Interviewer: The target is a bacterial methylated-DNA--protein-cysteine methyltransferase.

Target sequence: MLYCQTIPSPVGLLTVAEENGRIVFIKFGKKPSGTPVDRETPLIAEAVRQLAAYFDGRLKTFDLPLEMSGTPFRMKTWEALKTIPYGETRSYGDIARQIGCPKAFRAVGMANHHNPISIVVPCHRVIGSDGSLTGYGGGLPVKVRLLELEKRYR

Starting minibinder: QSEDEEVREAFRAYIRYLERNFGGEAAEEVRRYFGENPDLFRRQMRRNPRFFERFFREFRRGQ

Co-folded model of the target and the binder:
């Protein structure tokens, strides 16, 4: 059974979903229509607690069981994102090199945009090599806000 | 002030914050969502008090 909860946050509404004891998505906005059942499971409550601590500057590393699904390339990209330390950034080219696909920086950008578990898998920490901010599933104002938060509490 | 007034003040401060930082459409999504689920904002305020404290302080300082 897929369970979810929508919460207020410093970046607007967030929806946290879990299935089979693993977080399967964290998305900006309200619950998608249809499938997820509105229910605060113990795992969702813990995820919300960690998100609240993150936004308060008290949590720099999430500890949650995650389940992601995607192409092998996307999976490699999302795993590489998890290695970016709090308050640091990497370029799309850095991530492409890290996963063994040094020419694939545009494909990294697309994988970054389709990150199923926002914030916890830190796609906001990937930026252009010139420092430019491009492509973020929650929109650029959210990306700016998250980077500012992490710089403030680094 | 009563808890109900405190929750309303925090909600108004939160909506103003969202309008300033993310625009009117983002704020309206939140306003509509909690209009449909009035106890949810109160519940989340109780569970995440540090998140909402900044909106209380901003609102009070603006008086």
């Amino acid at each position: 059974m897929l369970y979810c909860q929508t919460i207020p946050s410093p970046v607007g509404l967030l929806t946290v979903a879990e299935e089979n004891g693993r977080i399967v998505f964290i998305k900006f906005g309200k619950k998608p229509s249809g499938t997820p059942v509105d229910r605060e499971t113990p795992l969702i409550a813990e995820a919300v607690r960690q998100l609240a601590a993150y936004f308060d500057g008290r949590l720099k590393t999430f500890d949650l069981p995650l389940e992601m699904s995607g192409t092998p390339f996307r999976m490699k990209t999302w795993e590489a994102l998890k290695t970016i330390p709090y308050g640091e950034t990497r370029s799309y080219g850095d991530i492409a090199r890290q996963i063994g696909c040094p020419k694939a920086f545009r494909a990294v950008g697309m994988a970054n945009h389709h990150n199923p578990i926002s914030i916890v898998v830190p796609c906001h920490r990937v930026i252009g090599s010139d420092g430019s901010l491009t492509g973020y599933g929650g929109g650029l104002p959210v990306k700016v806000r998250l980077l500012e938060l992490e710089k403030r509490y680094r | 002030q009563s808890e109900d007034e405190e929750v309303r003040e925090a909600f108004r401060a939160y909506i103003r914050y969202l309008e300033r930082n993310f625009g009117g459409e983002a704020a309206e999504e939140v306003r509509r969502y909690f209009g449909e689920n009035p106890d949810l904002f109160r519940r989340q305020m109780r569970r995440n008090p540090r998140f909402f404290e900044r909106f209380f302080r901003e609102f009070r300082r603006g008086q």

Designer: The structures and outcomes discussed here are computed predictions, plausible but unconfirmed by measurement.

Interviewer: What happens with Tyr14→Phe, Tyr17→Glu and Gln44→His in the binder?

Designer: The design comes out far behind in the prediction. In helix 1, Phe14 still meets the target's Pro8 and Ser9 but cannot hydrogen-bond to the Ser9 backbone. Glu17 gives up tyrosine's hydrogen bonds to the target's Pro10 backbone and Arg145. His44, in helix 3, adds contact with the target's Gln5. The helix 1 losses may together outweigh that gain.

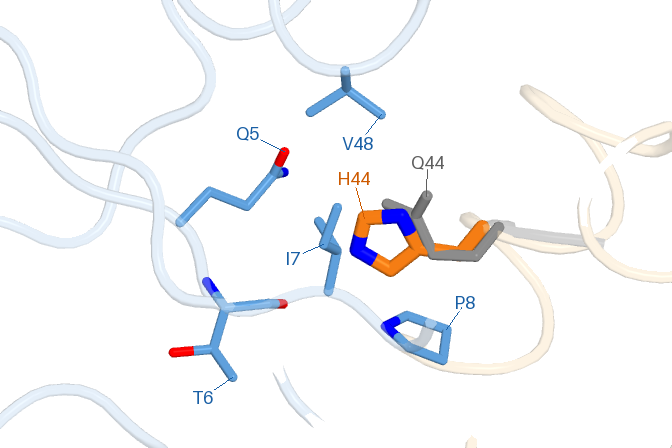
Gln44→His beside Gln5, Ile7 and Pro8, with old side chains gray, new ones orange and target residues blue. Throughout, dashed lines are the polar contacts of just the one model drawn; the discussion ignores those that don't recur across predictions.

Interviewer: And Glu29→Leu, Tyr33→Leu and Phe51→Leu?

Designer: The predicted effect is strongly negative, with no reliable placement of the binder. Glu29 and Tyr33, in helix 2, originally share the target's Leu13, while Phe51, in helix 4, covers its Ser9 and Pro10. Shrinking two aromatics at once may remove too much surface.

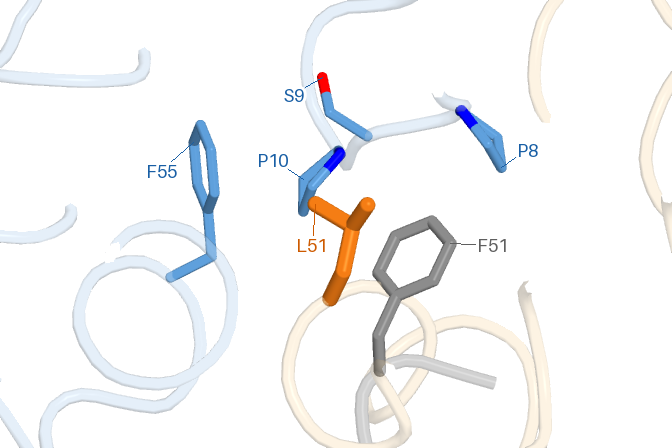
Phe51→Leu, overlaid on the earlier pose, near the target's Ser9 and Pro10.

Interviewer: What about Tyr17→Leu, Phe22→Leu and Arg54→His?

Designer: The prediction is essentially level. Leu17 loses steady contact, and Leu22, in helix 1, keeps the target's Val11, Pro141 and Val142 but not Arg145. Possibly in compensation, His54 in helix 4 settles against the target's Pro10 and Phe55, hydrogen-bonding to the latter's backbone. The starting sequence remains the working design.

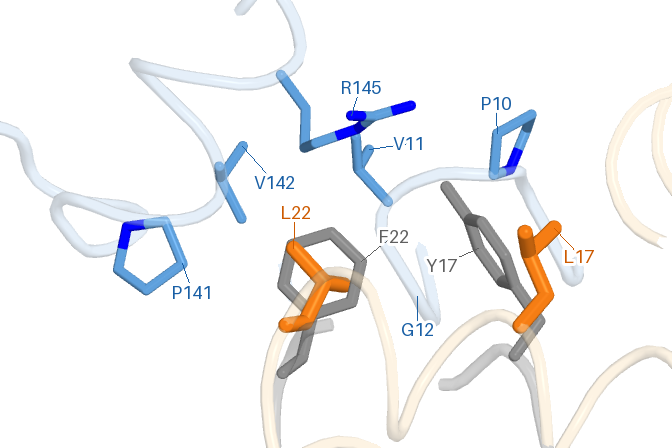
Phe22→Leu and Tyr17→Leu beside the target's Pro10, Val11, Val142 and Arg145.

Interviewer: Suppose Tyr17→Leu comes with Phe22→Gln and Glu29→Asp?

Designer: The modelled interface deteriorates. Leu17 again lacks a steady partner, Gln22 retains only the target's Val11, and the shorter Asp29 merely grazes its Leu13. Polar glutamine probably suits the patch around Val11 and Val142 less well than a hydrophobic side chain does.

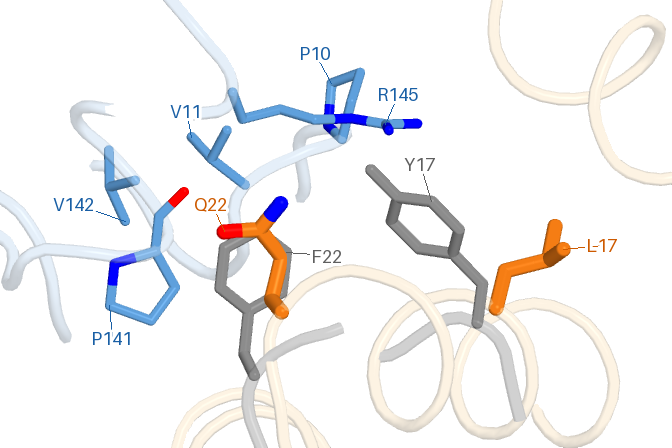
Phe22→Gln and Tyr17→Leu near the target's Val11, Pro141 and Val142.

Interviewer: How do Tyr14→Lys, Tyr33→Phe and Phe52→Trp fare?

Designer: They fall far behind, and the model cannot settle on a binding position. Tyr14 and helix 4's Phe52 both originally touch the target's Pro8, where a charge or extra bulk may fit poorly. Position 33 also loses its hydroxyl, so the cause is unresolved.

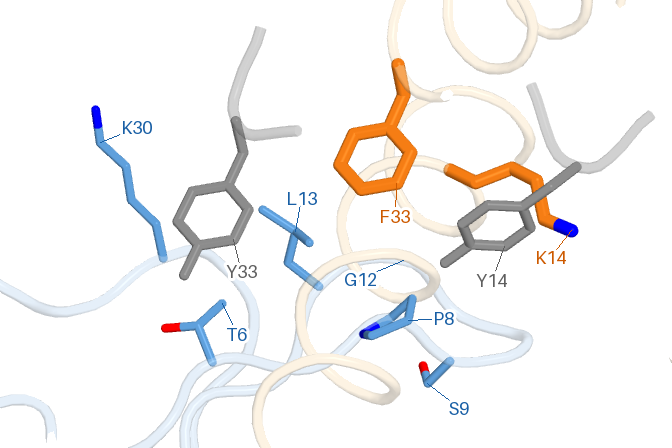
Tyr33→Phe and Tyr14→Lys, overlaid on the earlier pose, by the target's Thr6, Pro8 and Leu13.

Interviewer: And Tyr17→Phe, Tyr33→Val and Phe34→Trp?

Designer: The predicted effect is again heavily negative, leaving the docking uncertain. Valine probably cannot span the target's Thr6, Leu13 and Lys30 as Tyr33 does, and tryptophan may crowd the neighbouring site on Pro8 and Leu13. Phe17 also lacks tyrosine's hydrogen-bonding group.

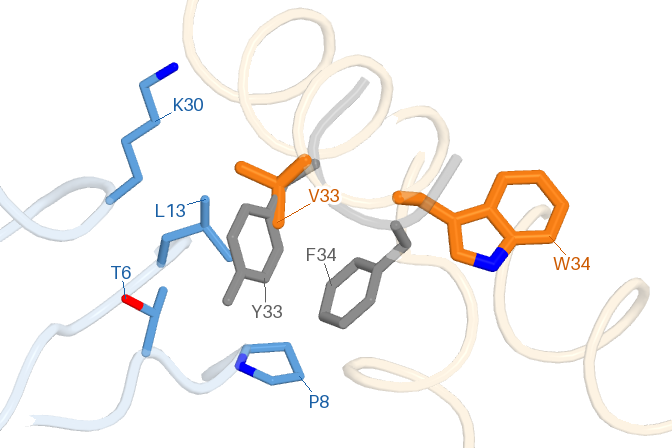
Tyr33→Val and Phe34→Trp against the target's Thr6, Pro8, Leu13 and Lys30.

Interviewer: What do Phe41→Met, Gln44→Phe and Phe51→Leu do?

Designer: The modelled interface improves, and this becomes the working design. Phe44 keeps the target's Ile7 and Pro8 and adds Val48, a nonpolar cluster that plausibly welcomes a ring. Leu51 moves to the target's Ala52, while helix 3's position 41 has no steady contact before or after. The binder shifts, losing its hydrogen bonds to the Ser9 and Pro10 backbone, and credit cannot be assigned to one substitution.

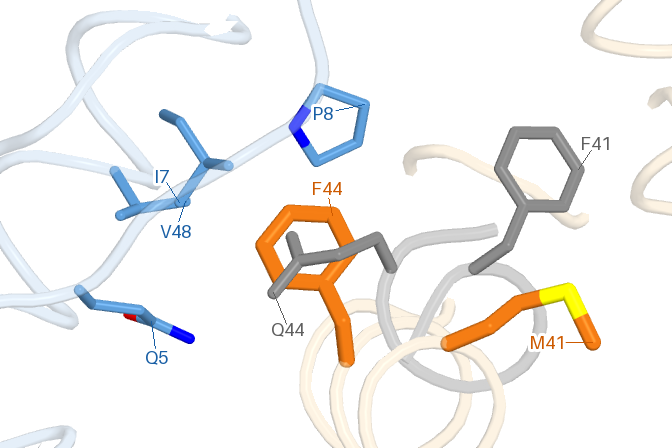
Gln44→Phe and Phe41→Met near the target's Ile7, Pro8 and Val48.

Interviewer: From there, Asn21→Tyr, Phe22→Ile and Asn37→Lys?

Designer: This comes out ahead in the prediction, so all three carry forward. In helix 1, Tyr21 lies against the target's Arg145, which asparagine did not engage, and aromatic rings often pair well with arginine. Ile22 meets the target's Val11 and Arg145 instead of Pro10. Position 37, in a loop, stays off the interface. Another shift restores the hydrogen bonds from binder Tyr14 and Tyr17 to the target's backbone.

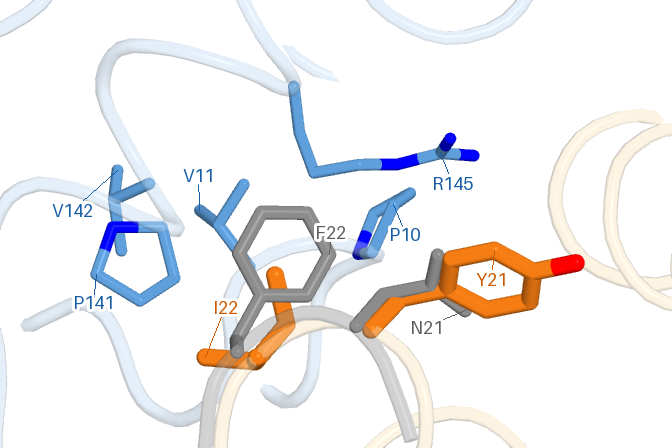
Phe22→Ile and Asn21→Tyr by the target's Val11 and Arg145, with the old binder overlaid on the new pose.

Interviewer: What follows from Tyr14→Ile, Asn48→Arg and Arg50→Lys?

Designer: The modelled interface deteriorates sharply. Ile14 keeps the target's Pro8 but loses Ser9, and binder Tyr17 loses its bond to Pro10. Arg48, in a loop, reaches the target's Val48, while Lys50 in helix 4 withdraws from its Arg58. That should ease charge repulsion, so disturbance of helix 1 seems the likelier cost.

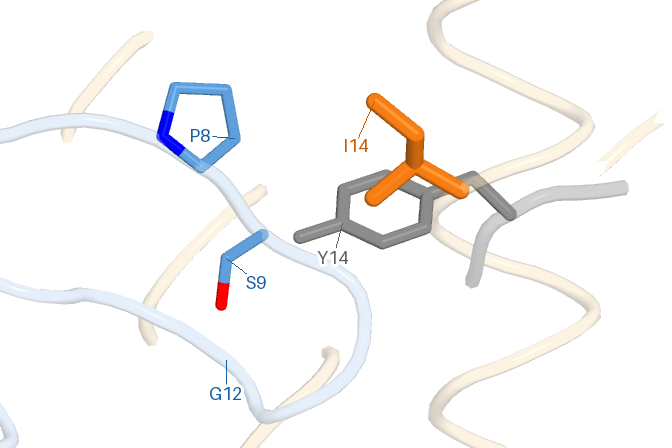
Tyr14→Ile beside the target's Pro8, Ser9 and Gly12.

Interviewer: And Tyr14→Glu, Ile22→Glu and Phe34→Tyr?

Designer: They land far behind, without a dependable modelled complex. The originals cover the target's Pro8, Val11 and Leu13. Burying two carboxylates and a hydroxyl against such nonpolar residues is probably costly, even with its Arg145 nearby.

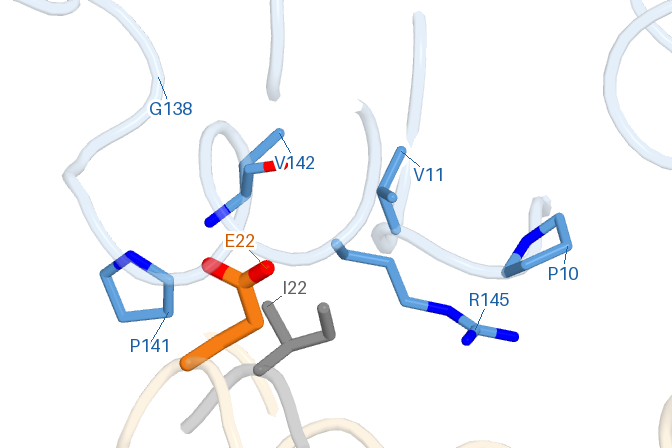
Ile22→Glu near the target's Val11, Val142 and Arg145.

Interviewer: What about Tyr14→Asn, Tyr17→Trp and Glu58→Trp?

Designer: The predicted effect is strongly negative. Neither Asn14 nor Trp17 holds steady contact, so the tyrosines' grip on the target's Pro8 to Pro10 loop disappears. In helix 4, Trp58 trades a salt bridge with the target's Arg152 for nonpolar contact with it and Leu149, apparently too little compensation.

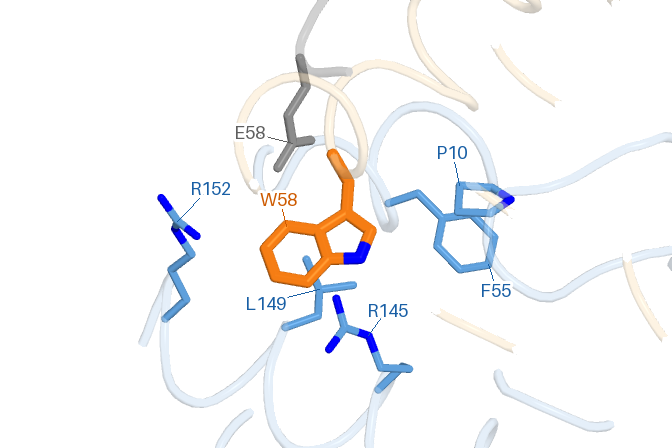
Glu58→Trp by the target's Leu149 and Arg152, with the old binder overlaid on the new pose.

Interviewer: How about Ile22→Pro, Phe34→Tyr and Arg47→Phe?

Designer: That design comes out far behind, with its placement unresolved. Proline may distort helix 1 where it meets the target's Val11, Tyr34 brings a hydroxyl toward its Ile7, Pro8 and Leu13, and Phe47 cannot keep helix 3's salt bridge to its Glu40.

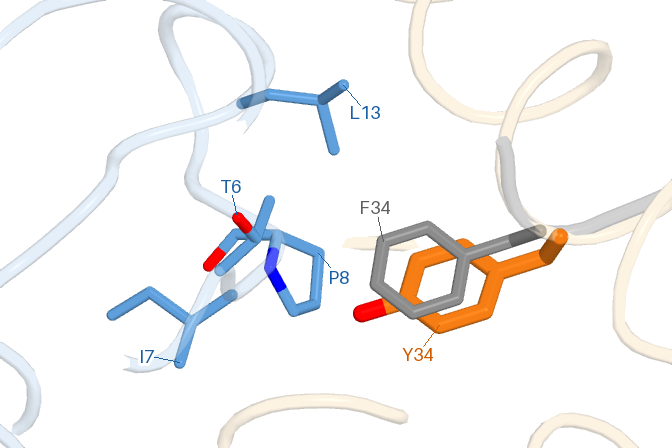
Phe34→Tyr against the target's Ile7, Pro8 and Leu13.

Interviewer: And Leu18→Phe, Leu51→Asn and Arg54→Gln?

Designer: The modelled interface deteriorates severely, and no trustworthy arrangement emerges. Leu18, in helix 1, sits against the target's Gly12, where a ring may not fit. Asn51 puts a polar group where leucine now covers the target's Pro10, and Gln54 replaces an arginine hydrogen-bonded to its Tyr153.

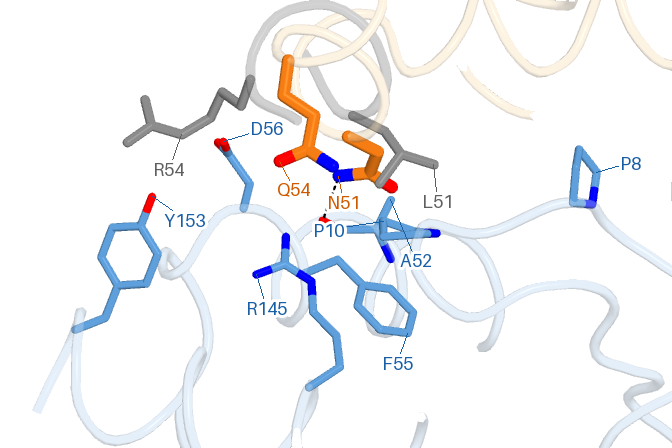
Leu51→Asn and Arg54→Gln near the target's Pro10, Phe55 and Tyr153.

Interviewer: What happens with Tyr14→Phe, Leu18→Ala and Glu58→Ile?

Designer: The predicted effect is negative by a wide margin. Phe14 stays on the target's loop without its hydrogen bond, Ala18 no longer reaches Gly12, and Ile58 forfeits the salt bridge to Arg152. Binder Tyr17 also lets go of Pro10, so several losses probably add up.

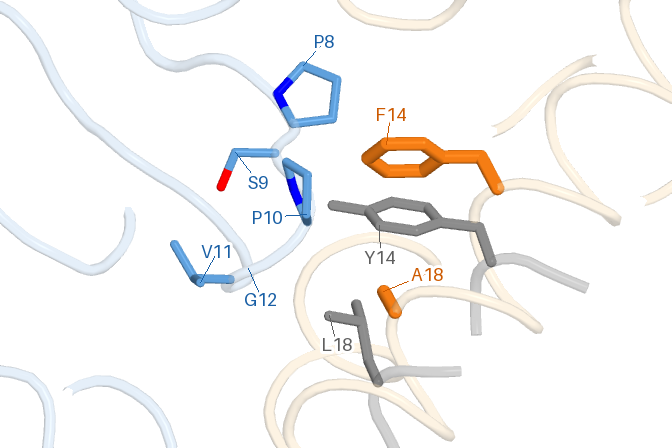
Tyr14→Phe and Leu18→Ala along the target's Pro8 to Gly12.

Interviewer: And Leu18→Arg, Phe34→Leu and Asn48→Lys?

Designer: These finish far behind, with no convincing docking. Arginine brings length and charge to leucine's spot against the target's Gly12, which may be unwelcome. Leu34 also replaces a ring spanning the target's Ile7, Pro8 and Leu13, whereas Asn48 had little contact to lose.

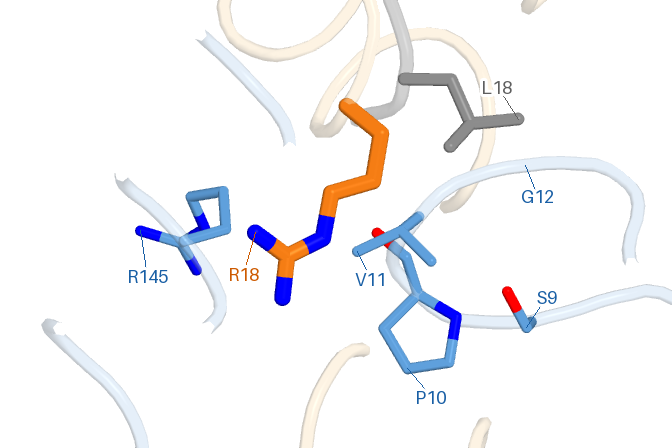
Leu18→Arg, overlaid on the earlier pose, near the target's Val11, Gly12 and Arg145.

Interviewer: What about Phe44→Val, Leu51→Asn and Glu58→Arg?

Designer: The modelled interface deteriorates greatly. Val44 keeps the target's Pro8 but loses Ile7 and Val48, and Asn51 leaves Pro10. Arg58 swaps the target's Arg152 for a salt bridge to Asp56 and a hydrogen bond to Tyr153. These polar links seem not to replace the lost hydrophobic coverage.

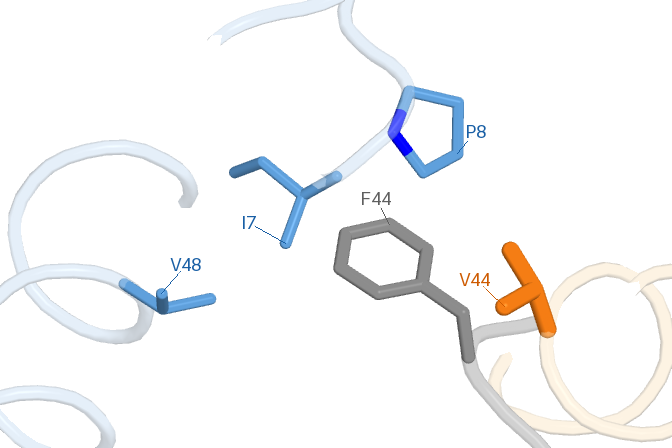
Phe44→Val beside the target's Ile7, Pro8 and Val48.

Interviewer: And Tyr14→Phe, Val30→Ala and Leu40→Phe?

Designer: The predicted effect is positive, giving a new working design. Phe14 keeps only the target's Pro8, so the Ser9 hydrogen bond is dispensable here. Ala30, in helix 2, leaves the target's Gly12 but retains Leu13, and Phe40, in helix 3, newly reaches its Gln5. Binder Glu29 gains a hydrogen bond to the target's Lys30 backbone, and Ile22 reaches Val142. Perhaps the smaller alanine lets helix 2 settle closer.

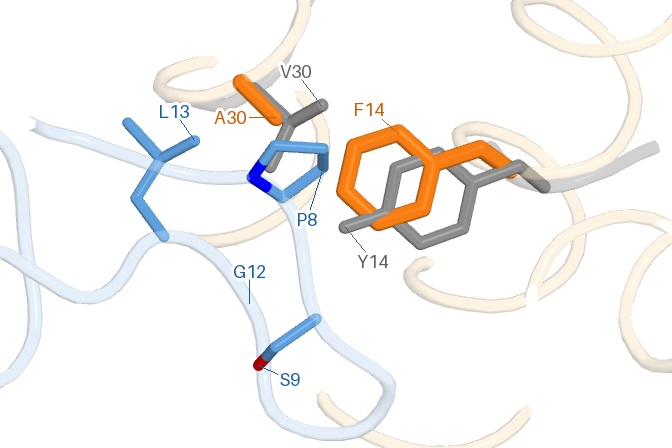
Tyr14→Phe and Val30→Ala near the target's Pro8, Gly12 and Leu13.

Interviewer: What do Phe34→Ala, Arg43→Ser and Asn48→Phe give?

Designer: The prediction is about unchanged, so the working design stays. Ala34 gives up the target's Thr6, Ile7, Pro8 and Leu13, while helix 3's position 43 remains out of contact. Phe48 gains the target's Val48, Arg49 and Ala52, and binder Phe14 spreads onto Gly12 and Leu13, possibly offsetting the missing ring.

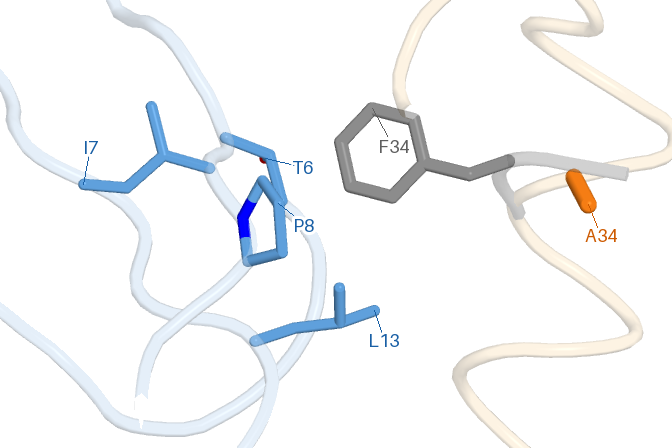
Phe34→Ala beside the target's Thr6, Ile7, Pro8 and Leu13.

Interviewer: And Tyr21→Met, Glu29→Gly and Tyr33→Phe?

Designer: This comes out far behind in the prediction. Met21 and Phe33 keep their predecessors' partners, so contacts reveal little there. Gly29 loses the hydrogen bond to the target's Lys30 backbone and most contact with Leu13, and glycine may also loosen helix 2.

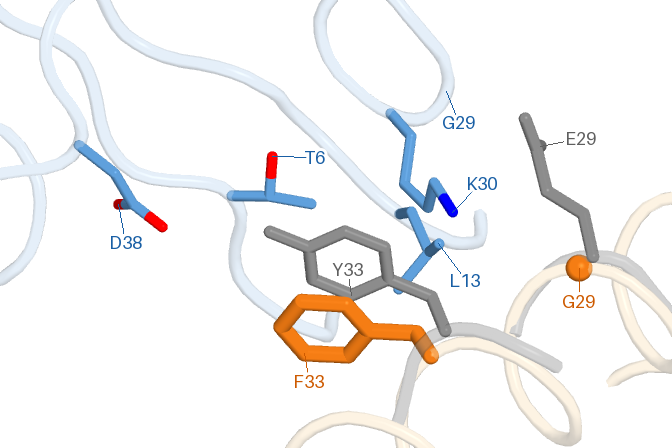
Tyr33→Phe and Glu29→Gly near the target's Thr6, Leu13 and Lys30.

Interviewer: Which design is best overall?

Designer: The one carrying Tyr14→Phe, Asn21→Tyr, Phe22→Ile, Val30→Ala, Asn37→Lys, Leu40→Phe, Phe41→Met, Gln44→Phe and Phe51→Leu. It comes out far ahead of the start, with a confidently predicted interface.

Its sequence: QSEDEEVREAFRAFIRYLERYIGGEAAEEARRYFGEKPDFMRRFMRRNPRLFERFFREFRRGQ

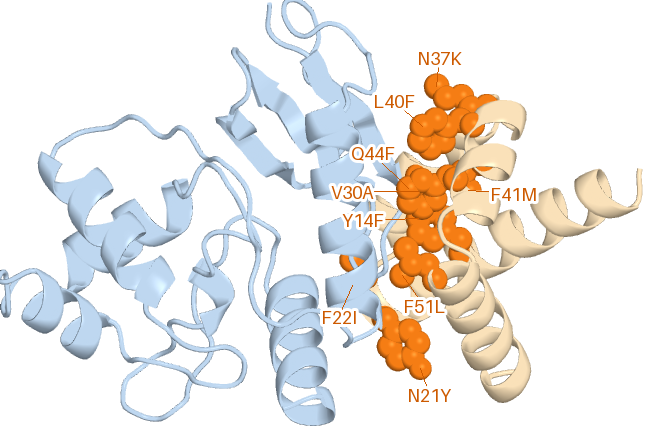
The final complex, with the target pale blue, the binder pale orange and side chains differing from the start as orange spheres.

Interviewer: What does this target want from a binder?

Designer: The predictions favor hydrophobic coverage of the target's Thr6 to Leu13 stretch. On the binder, that means aromatics at 14 and 44 around Pro8, tyrosine at 33 and a small residue at 30 by Leu13, leucines at 18 and 51 against Gly12 and Pro10, and a hydrophobe at 22 by Val11. Phe34 and Tyr17 contribute too, though each can go when other contacts appear. At the edges, the predictions favor Tyr21 against the target's Arg145, Phe40 against Gln5, Glu29 bonding to the Lys30 backbone and Arg47 pairing with Glu40.

They disfavor charged or small polar residues at binder positions 14, 18, 22 and 51, larger rings at 34, and proline or glycine in the contacting helices. Because substitutions come in groups, these preferences are all inferences.